Target, a bacterial DUF2147 domain-containing protein: MRNLATLLALIFTTALSAQDITGRWVTIDDNTGKRRSVVEITLKNGKASGRIVEIFDKSKVNNTCEVCTDDRKGKRVLGMEIIRDMEKDGDEWEDGTILDPDNGKVYDCKLWVENGRLMVRGYVAFFFRTQTWVRE

Starting minibinder: NKYLLIARAMLKILEAAPPDDEFILSNAFKHSMFIAEEAAGSDDPDVQKAFRLLDEMEESGVYSKEKLIFVAKAYVNYYEKNQ

Co-folded model of the target and the binder:
Amino acid sequence: MRNLATLLALIFTTALSAQDITGRWVTIDDNTGKRRSVVEITLKNGKASGRIVEIFDKSKVNNTCEVCTDDRKGKRVLGMEIIRDMEKDGDEWEDGTILDPDNGKVYDCKLWVENGRLMVRGYVAFFFRTQTWVRE
Amino acid sequence: NKYLLIARAMLKILEAAPPDDEFILSNAFKHSMFIAEEAAGSDDPDVQKAFRLLDEMEESGVYSKEKLIFVAKAYVNYYEKNQ
Repeated sequence: MRNLATLLALIFTTALSAQDITGRWVTIDDNTGKRRSVVEITLKNGKASGRIVEIFDKSKVNNTCEVCTDDRKGKRVLGMEIIRDMEKDGDEWEDGTILDPDNGKVYDCKLWVENGRLMVRGYVAFFFRTQTWVRE
Repeated sequence: NKYLLIARAMLKILEAAPPDDEFILSNAFKHSMFIAEEAAGSDDPDVQKAFRLLDEMEESGVYSKEKLIFVAKAYVNYYEKNQ
């Protein structure tokens, strides 16, 4: 009888929470320290992608990426896929990219979960910057 | 020499970057500060100027592509001589 209740609890608690990077993450503006957006990370064909599903500053919800240089040029930032083609390698996700819609630049990307927070690292060669996103 | 490798790679990245690329300029500044301490006390005039430029950028928080290129070149030359 004790093992059945424990088994049910394990099944319930280990479902999607064990997928590490998937779900909804609150992004933080590096300059102000305030909540900026919500990014939803999903899996497609074993690769992870992420798109902006909420923007907290309501004056910016209709903004477009005028400075983007690829297929995202002139597209609305809300709903935009900013993380693309991430591949799992051990405990980390890499070999994909992240777009900064404020400057239109695309960086090589690494993602991992650390203490329940999403670490988001963008690269140009050995140059990098890491952001910490928190689960919604 | 890891410092020479860093200085050379940084110069290449800076030369290819737009002058207003904050990500690249802030990273180049950070790495320049790292490699500057290993050249502290040098009597090389270019290294002394590089240190002054880094100090100015640190105080202002405004990074210049032209100043950072000078800094990178100064350290490339310094570490080539001191391998």

All structures and outcomes here are model predictions, not experimental measurements.

## Mutant 1

The binder receives Ile24→Leu, Asn27→Gln and Phe70→Tyr. In its second helix, Ile24 packs against target Val124 and Phe127, while Asn27 touches Phe127 and hydrogen-bonds to the Phe128 backbone. Phe70, in helix 4, has no steady target contact.

The mutant badly underperforms the starting design in silico and cannot be placed confidently on the target. Longer glutamine may misplace the hydrogen bond, though any of the substitutions could be responsible.

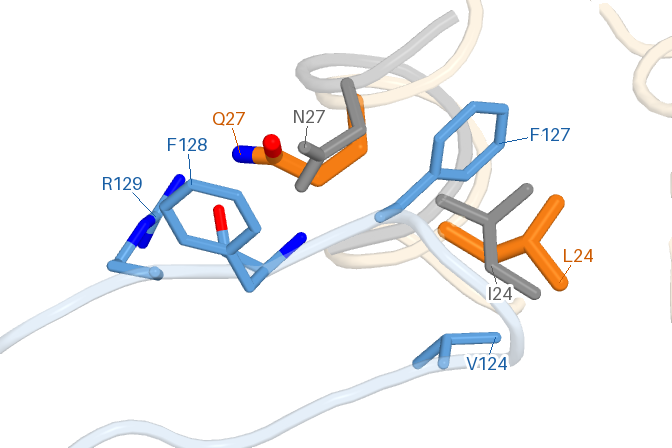
Asn27→Gln and Ile24→Leu near target Val124, Phe127, Phe128 and Arg129, with old side chains gray, new ones orange and target residues blue. Dashes in these pictures mark polar contacts in a single prediction; the discussion ignores those that don't recur across predictions.

## Mutant 2

Ile13→Leu alters a helix 1 residue resting against target Ala125, Phe126 and Phe127.

The modelled interface improves, and this mutant becomes the incumbent, the design that later substitutions build on. Leucine touches the same residues, so the contacts alone do not explain the gain. It may fit better or stabilize the helix, which generally prefers leucine to β-branched isoleucine.

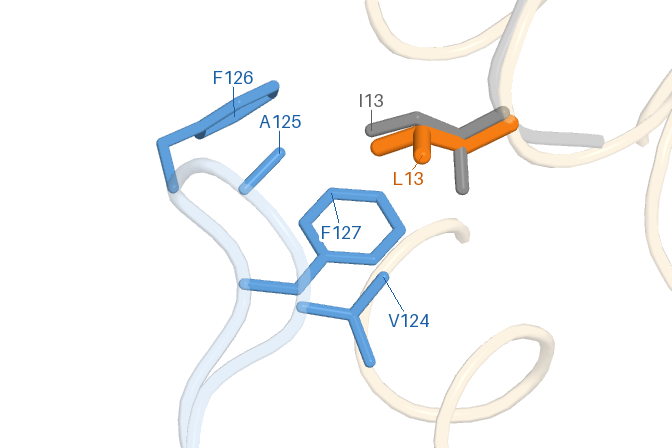
Ile13→Leu beside target Val124, Ala125, Phe126 and Phe127.

## Mutant 3

Ser26→Asn replaces a helix 2 hydroxyl that hydrogen-bonds to target Arg129.

The modelled interface deteriorates sharply, leaving no reliable pose. Asparagine can also accept hydrogen bonds, so the likely problem is geometry: this spot seems to suit serine's small size and short reach.

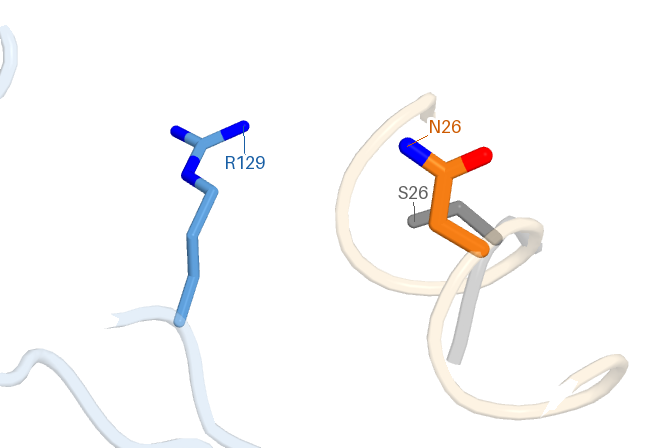
Ser26→Asn beside target Arg129.

## Mutant 4

Glu66→Asp shortens an acidic side chain in helix 4 that has no steady contact with the target.

The mutant is about level with the incumbent in silico and is not adopted. Asp66 also stays clear of the target and keeps the charge, which probably explains the indifference.

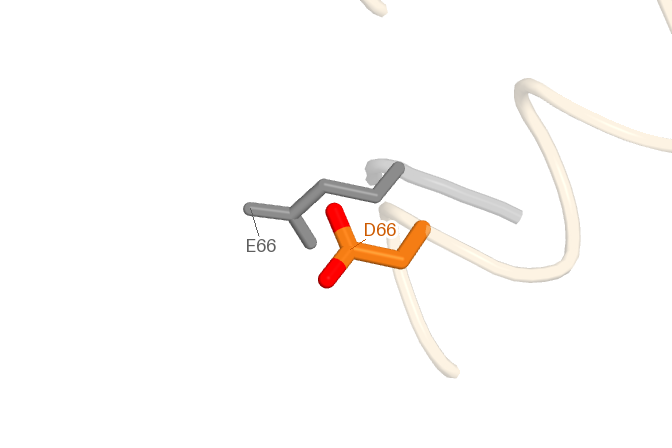
Glu66→Asp, with no target residue close enough to draw.

## Mutant 5

Ile6→Lys, His31→Asn and Asn82→Gln come together. Ile6, in helix 1, touches target Phe126, and His31, in helix 2, lies against both Phe126 and Phe127. Asn82, in helix 4, has no regular partner on the target.

This combination underperforms heavily in silico, and its placement is uncertain. Losing histidine's flat ring beside the phenylalanines is a possible cause, but it is not tested alone.

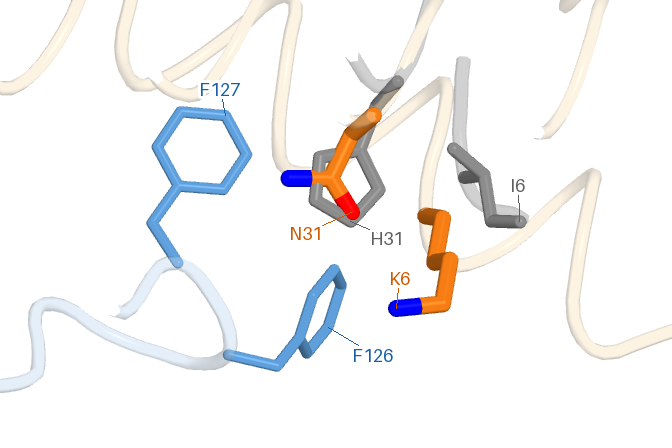
His31→Asn and Ile6→Lys near target Phe126 and Phe127.

## Mutant 6

The substitutions are Ile6→Asp, Asp21→Ser, Asn27→Val and His31→Asn. Binder loop residue Asp21 forms a salt bridge with target Lys105. The others contact target Phe126, Phe127 or both, and Asn27 also bonds to the Phe128 backbone.

A steep deterioration of the modelled interface follows, with no trustworthy pose. Serine cannot form a salt bridge and valine's side chain cannot hydrogen-bond, so several losses may add up.

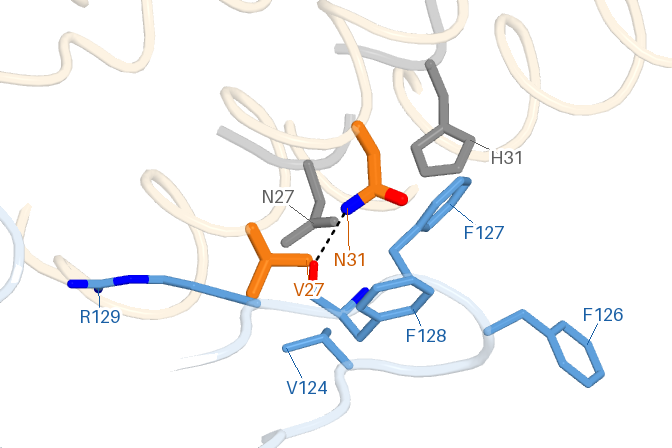
Asn27→Val and His31→Asn near target Val124, Phe126, Phe127, Phe128 and Arg129.

## Mutant 7

Asn27→Arg, on its own, replaces the amide that sits against target Phe127 and bonds to the Phe128 backbone.

In silico, the mutant underperforms by a wide margin and finds no dependable position. A backbone partner offers little flexibility, so a short amide probably fits where long, charged arginine does not.

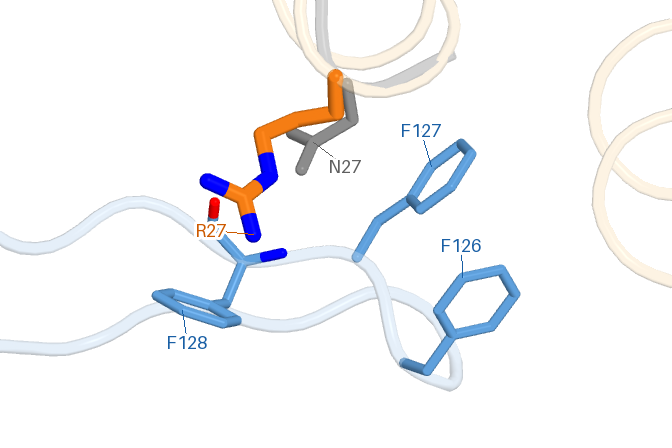
Asn27→Arg overlaid on the earlier pose, near target Phe126, Phe127 and Phe128.

## Mutant 8

This mutant combines Ile6→Lys, Ala9→Leu, Asp21→Glu and Phe23→Leu. Ile6 and Ala9, in helix 1, touch target Phe126, and Asp21 pairs with target Lys105. Phe23, in helix 2, nestles among target Tyr107, Gly122, Tyr123, Val124, Phe127, Phe128 and Arg129.

The modelled interface deteriorates severely, and no convincing pose emerges. Phe23→Leu is a natural suspect, since leucine offers less surface than an aromatic ring, but the accompanying changes prevent a firm conclusion.

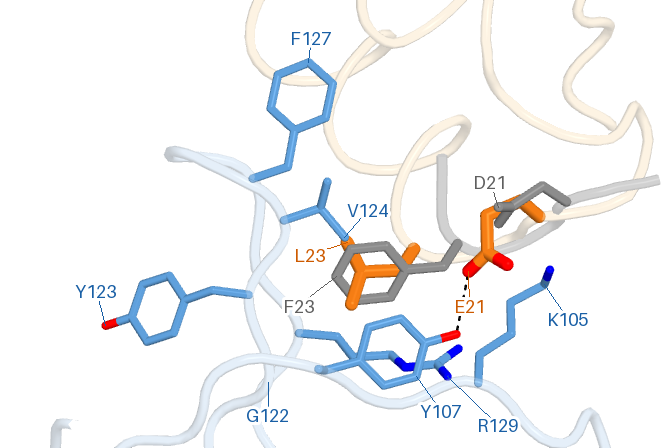
Phe23→Leu and Asp21→Glu near target Lys105, Tyr107, Tyr123, Val124, Phe127 and Arg129.

## Mutant 9

Ile6→Lys is joined by Ala39→Leu in helix 2 and Lys49→Glu in helix 3. Of the old residues, only Ile6 steadily touches the target, at Phe126.

The mutant outperforms the incumbent in silico, and all three substitutions carry forward. Lys6 still meets target Phe126, plausibly through its hydrocarbon stem, while binder Leu13 loses contact with that ring. Leu39 and Glu49 make no steady target contact. The contacts do not account for the gain, but Lys6 is evidently tolerable and is unlikely to explain mutants 5 and 8 by itself.

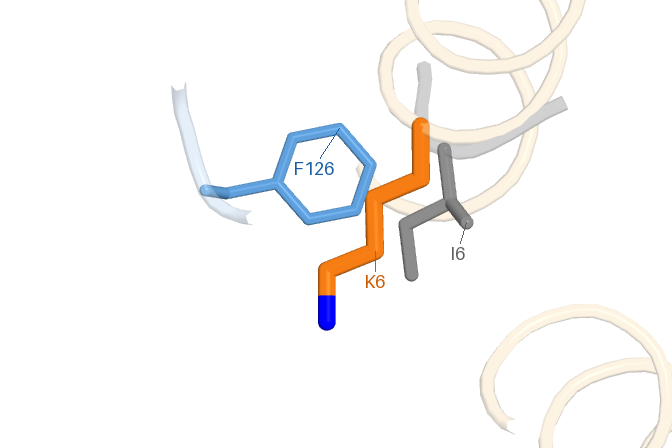
Ile6→Lys beside target Phe126.

## Mutant 10

Next come Ala9→Phe, Ser26→Gln and Ala28→Glu. Ala9 touches target Phe126, Ser26 bonds to target Arg129, and Ala28, in helix 2, sits against target Phe127.

The modelled interface deteriorates greatly, with no well-defined placement. Each substitution enlarges a small contact residue, so crowding is plausible, and Glu28 would also bring a charge against a nonpolar ring.

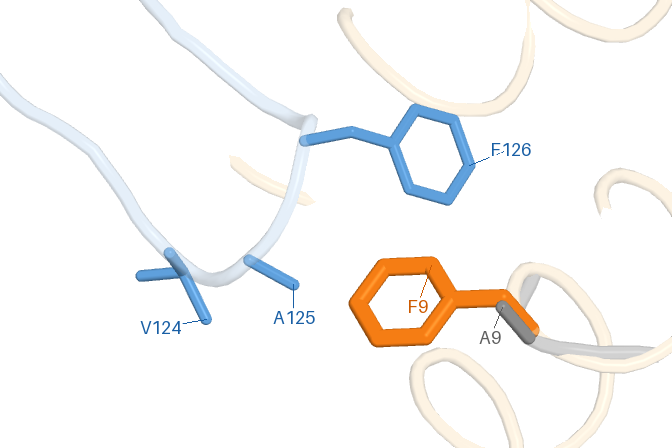
Ala9→Phe overlaid on the earlier pose, near target Val124, Ala125 and Phe126.

## Mutant 11

Ala9→Ile accompanies Lys30→Glu, Phe34→Leu and Glu66→Asp. Ala9 contacts target Phe126, and Lys30, in helix 2, only grazes target Phe128. Neither Phe34, also in helix 2, nor Glu66 steadily touches the target.

The modelled interface improves, making this the new incumbent. Ile9 lies against target Phe126, while Glu30, Leu34 and Asp66 have no steady contacts. Isoleucine may cover the ring better than alanine, although the gain belongs to the set as a whole.

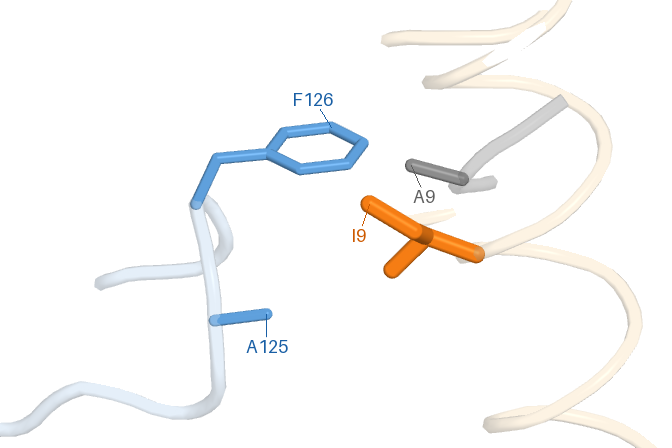
Ala9→Ile beside target Ala125 and Phe126.

## Mutant 12

The binder takes Lys6→Leu, Met10→Ile, Glu22→Asp and Phe23→Val. Lys6 touches target Phe126, and Met10, in helix 1, touches target Phe127. Glu22, in helix 2, forms a salt bridge with target Arg129, and Phe23 spans the patch around target Tyr107 and Val124.

The result drastically underperforms in silico, with no credible pose. Valine may leave much of Phe23's space empty, and aspartate may fall short of the arginine, but neither effect is isolated.

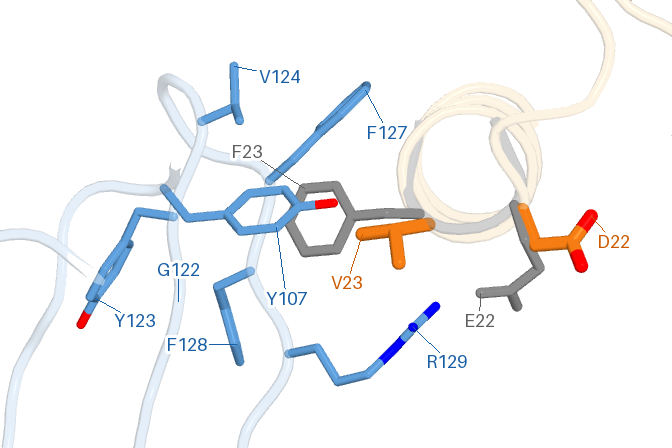
Phe23→Val and Glu22→Asp overlaid on the earlier pose, near target Tyr107, Tyr123, Val124, Phe127, Phe128 and Arg129.

## Mutant 13

Ala7→Ser, Leu13→Ile, Ser26→Lys and His31→Gln are combined. Ala7, in helix 1, has no steady target contact. Leu13 now rests on target Val124 and Phe127, Ser26 bonds to target Arg129, and His31 meets target Phe126 and Phe127.

Here the modelled interface deteriorates considerably. Ser7 makes no steady contact and Gln31 keeps both phenylalanine contacts, but Ile13 touches only Phe127. Lys26 loses the hydrogen bond, and binder Glu22 loses its salt bridge. Placing a positive charge near target Arg129 may disrupt both links, while undoing the favorable Leu13 probably adds to the cost.

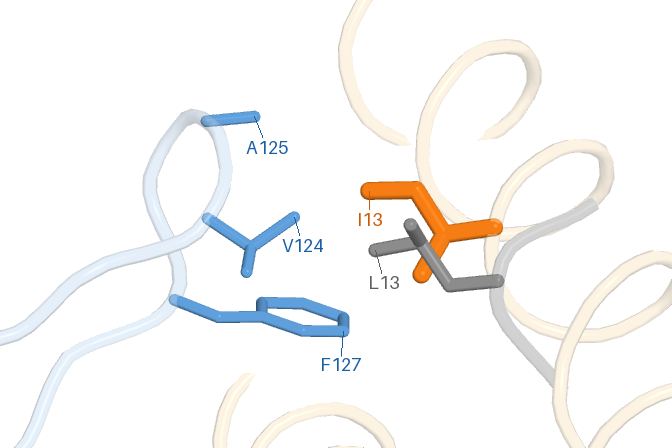
Leu13→Ile beside target Val124, Ala125 and Phe127.

## Mutant 14

Asp21→Asn neutralizes a binder loop residue that, in the incumbent, only brushes target Lys105.

The mutant underperforms in silico by a large margin. Asn21 has no steady target contact, yet losing so faint a touch hardly explains the drop. The negative charge may attract the lysine from a distance or help organize the start of helix 2.

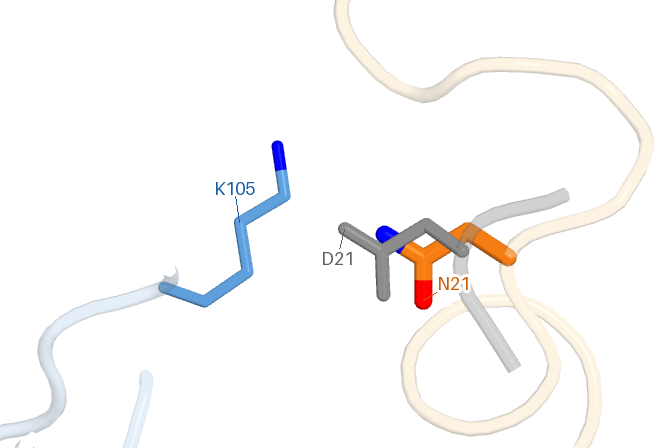
Asp21→Asn near target Lys105.

## Mutant 15

Phe23→Thr changes only the binder ring surrounded by target Tyr107, Tyr123, Val124, Phe127, Phe128 and Arg129.

The modelled interface deteriorates dramatically and no pose is convincing. Small, polar threonine probably cannot fill this largely aromatic site, which agrees with the mutants carrying leucine or valine here.

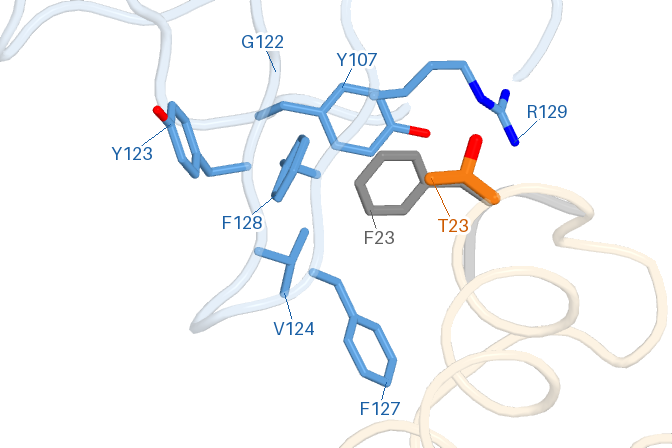
Phe23→Thr overlaid on the earlier pose, near target Tyr107, Tyr123, Val124, Phe127, Phe128 and Arg129.

## Mutant 16

Ile9→Val, Met10→Phe and Ile24→Thr alter nonpolar contacts. Ile9 touches target Phe126, Met10 touches target Phe127, and Ile24 meets target Val124 and Phe127.

In silico, this mutant underperforms severely and lacks a reliable placement. Valine and threonine remove nonpolar surface, while rigid phenylalanine may not fit where flexible methionine does. Their separate contributions are unknown.

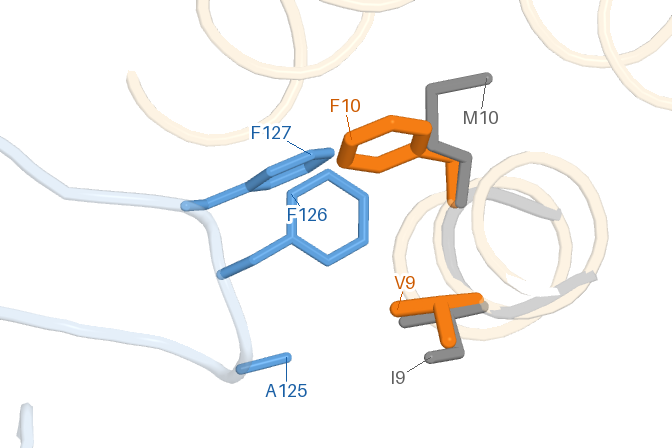
Ile9→Val and Met10→Phe overlaid on the earlier pose, near target Ala125, Phe126 and Phe127.

## What the predictions favor

Mutant 11 is the best design overall, with a confidently modelled interface, and it far outperforms the start in silico. It carries Ile6→Lys, Ala9→Ile, Ile13→Leu, Lys30→Glu, Phe34→Leu, Ala39→Leu, Lys49→Glu and Glu66→Asp.

Final sequence: NKYLLKARIMLKLLEAAPPDDEFILSNAFEHSMLIAEELAGSDDPDVQEAFRLLDEMEESGVYSKDKLIFVAKAYVNYYEKNQ

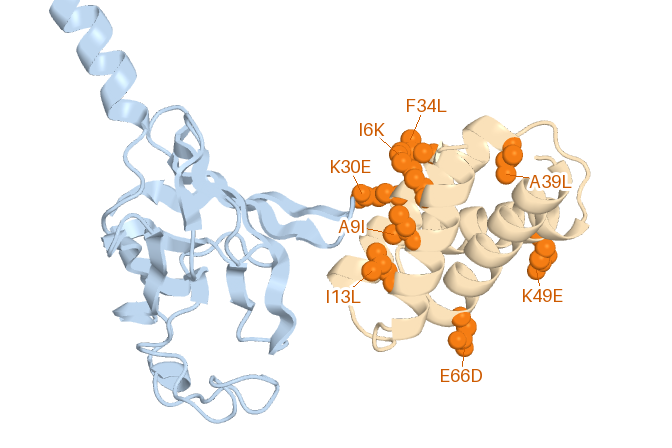
The final complex, with the target pale blue, the binder pale orange and side chains that differ from the start as orange spheres.

The predictions favor a binder that covers target Val124, Phe126 and Phe127, in a loop and its adjoining strands, with mostly nonpolar surface. Binder Ile9, Met10, Leu13, Ile24, Ala28 and His31 provide this cover, with lysine tolerated at position 6. Among these, only the preference for leucine over isoleucine at 13 is tested alone. Binder position 23 calls for a large aromatic ring, reaching from target Tyr107 to Arg129.

The polar positions appear to need precise reach: a short amide at binder position 27 for the target's Phe128 backbone, and serine at 26 alongside Glu22 for target Arg129. An acidic Asp21 near target Lys105 is also favored, despite its faint contact. The changes to avoid are shrinking Phe23, enlarging Ser26 or Asn27, neutralizing Asp21 and, more tentatively, placing positive charge beside target Arg129.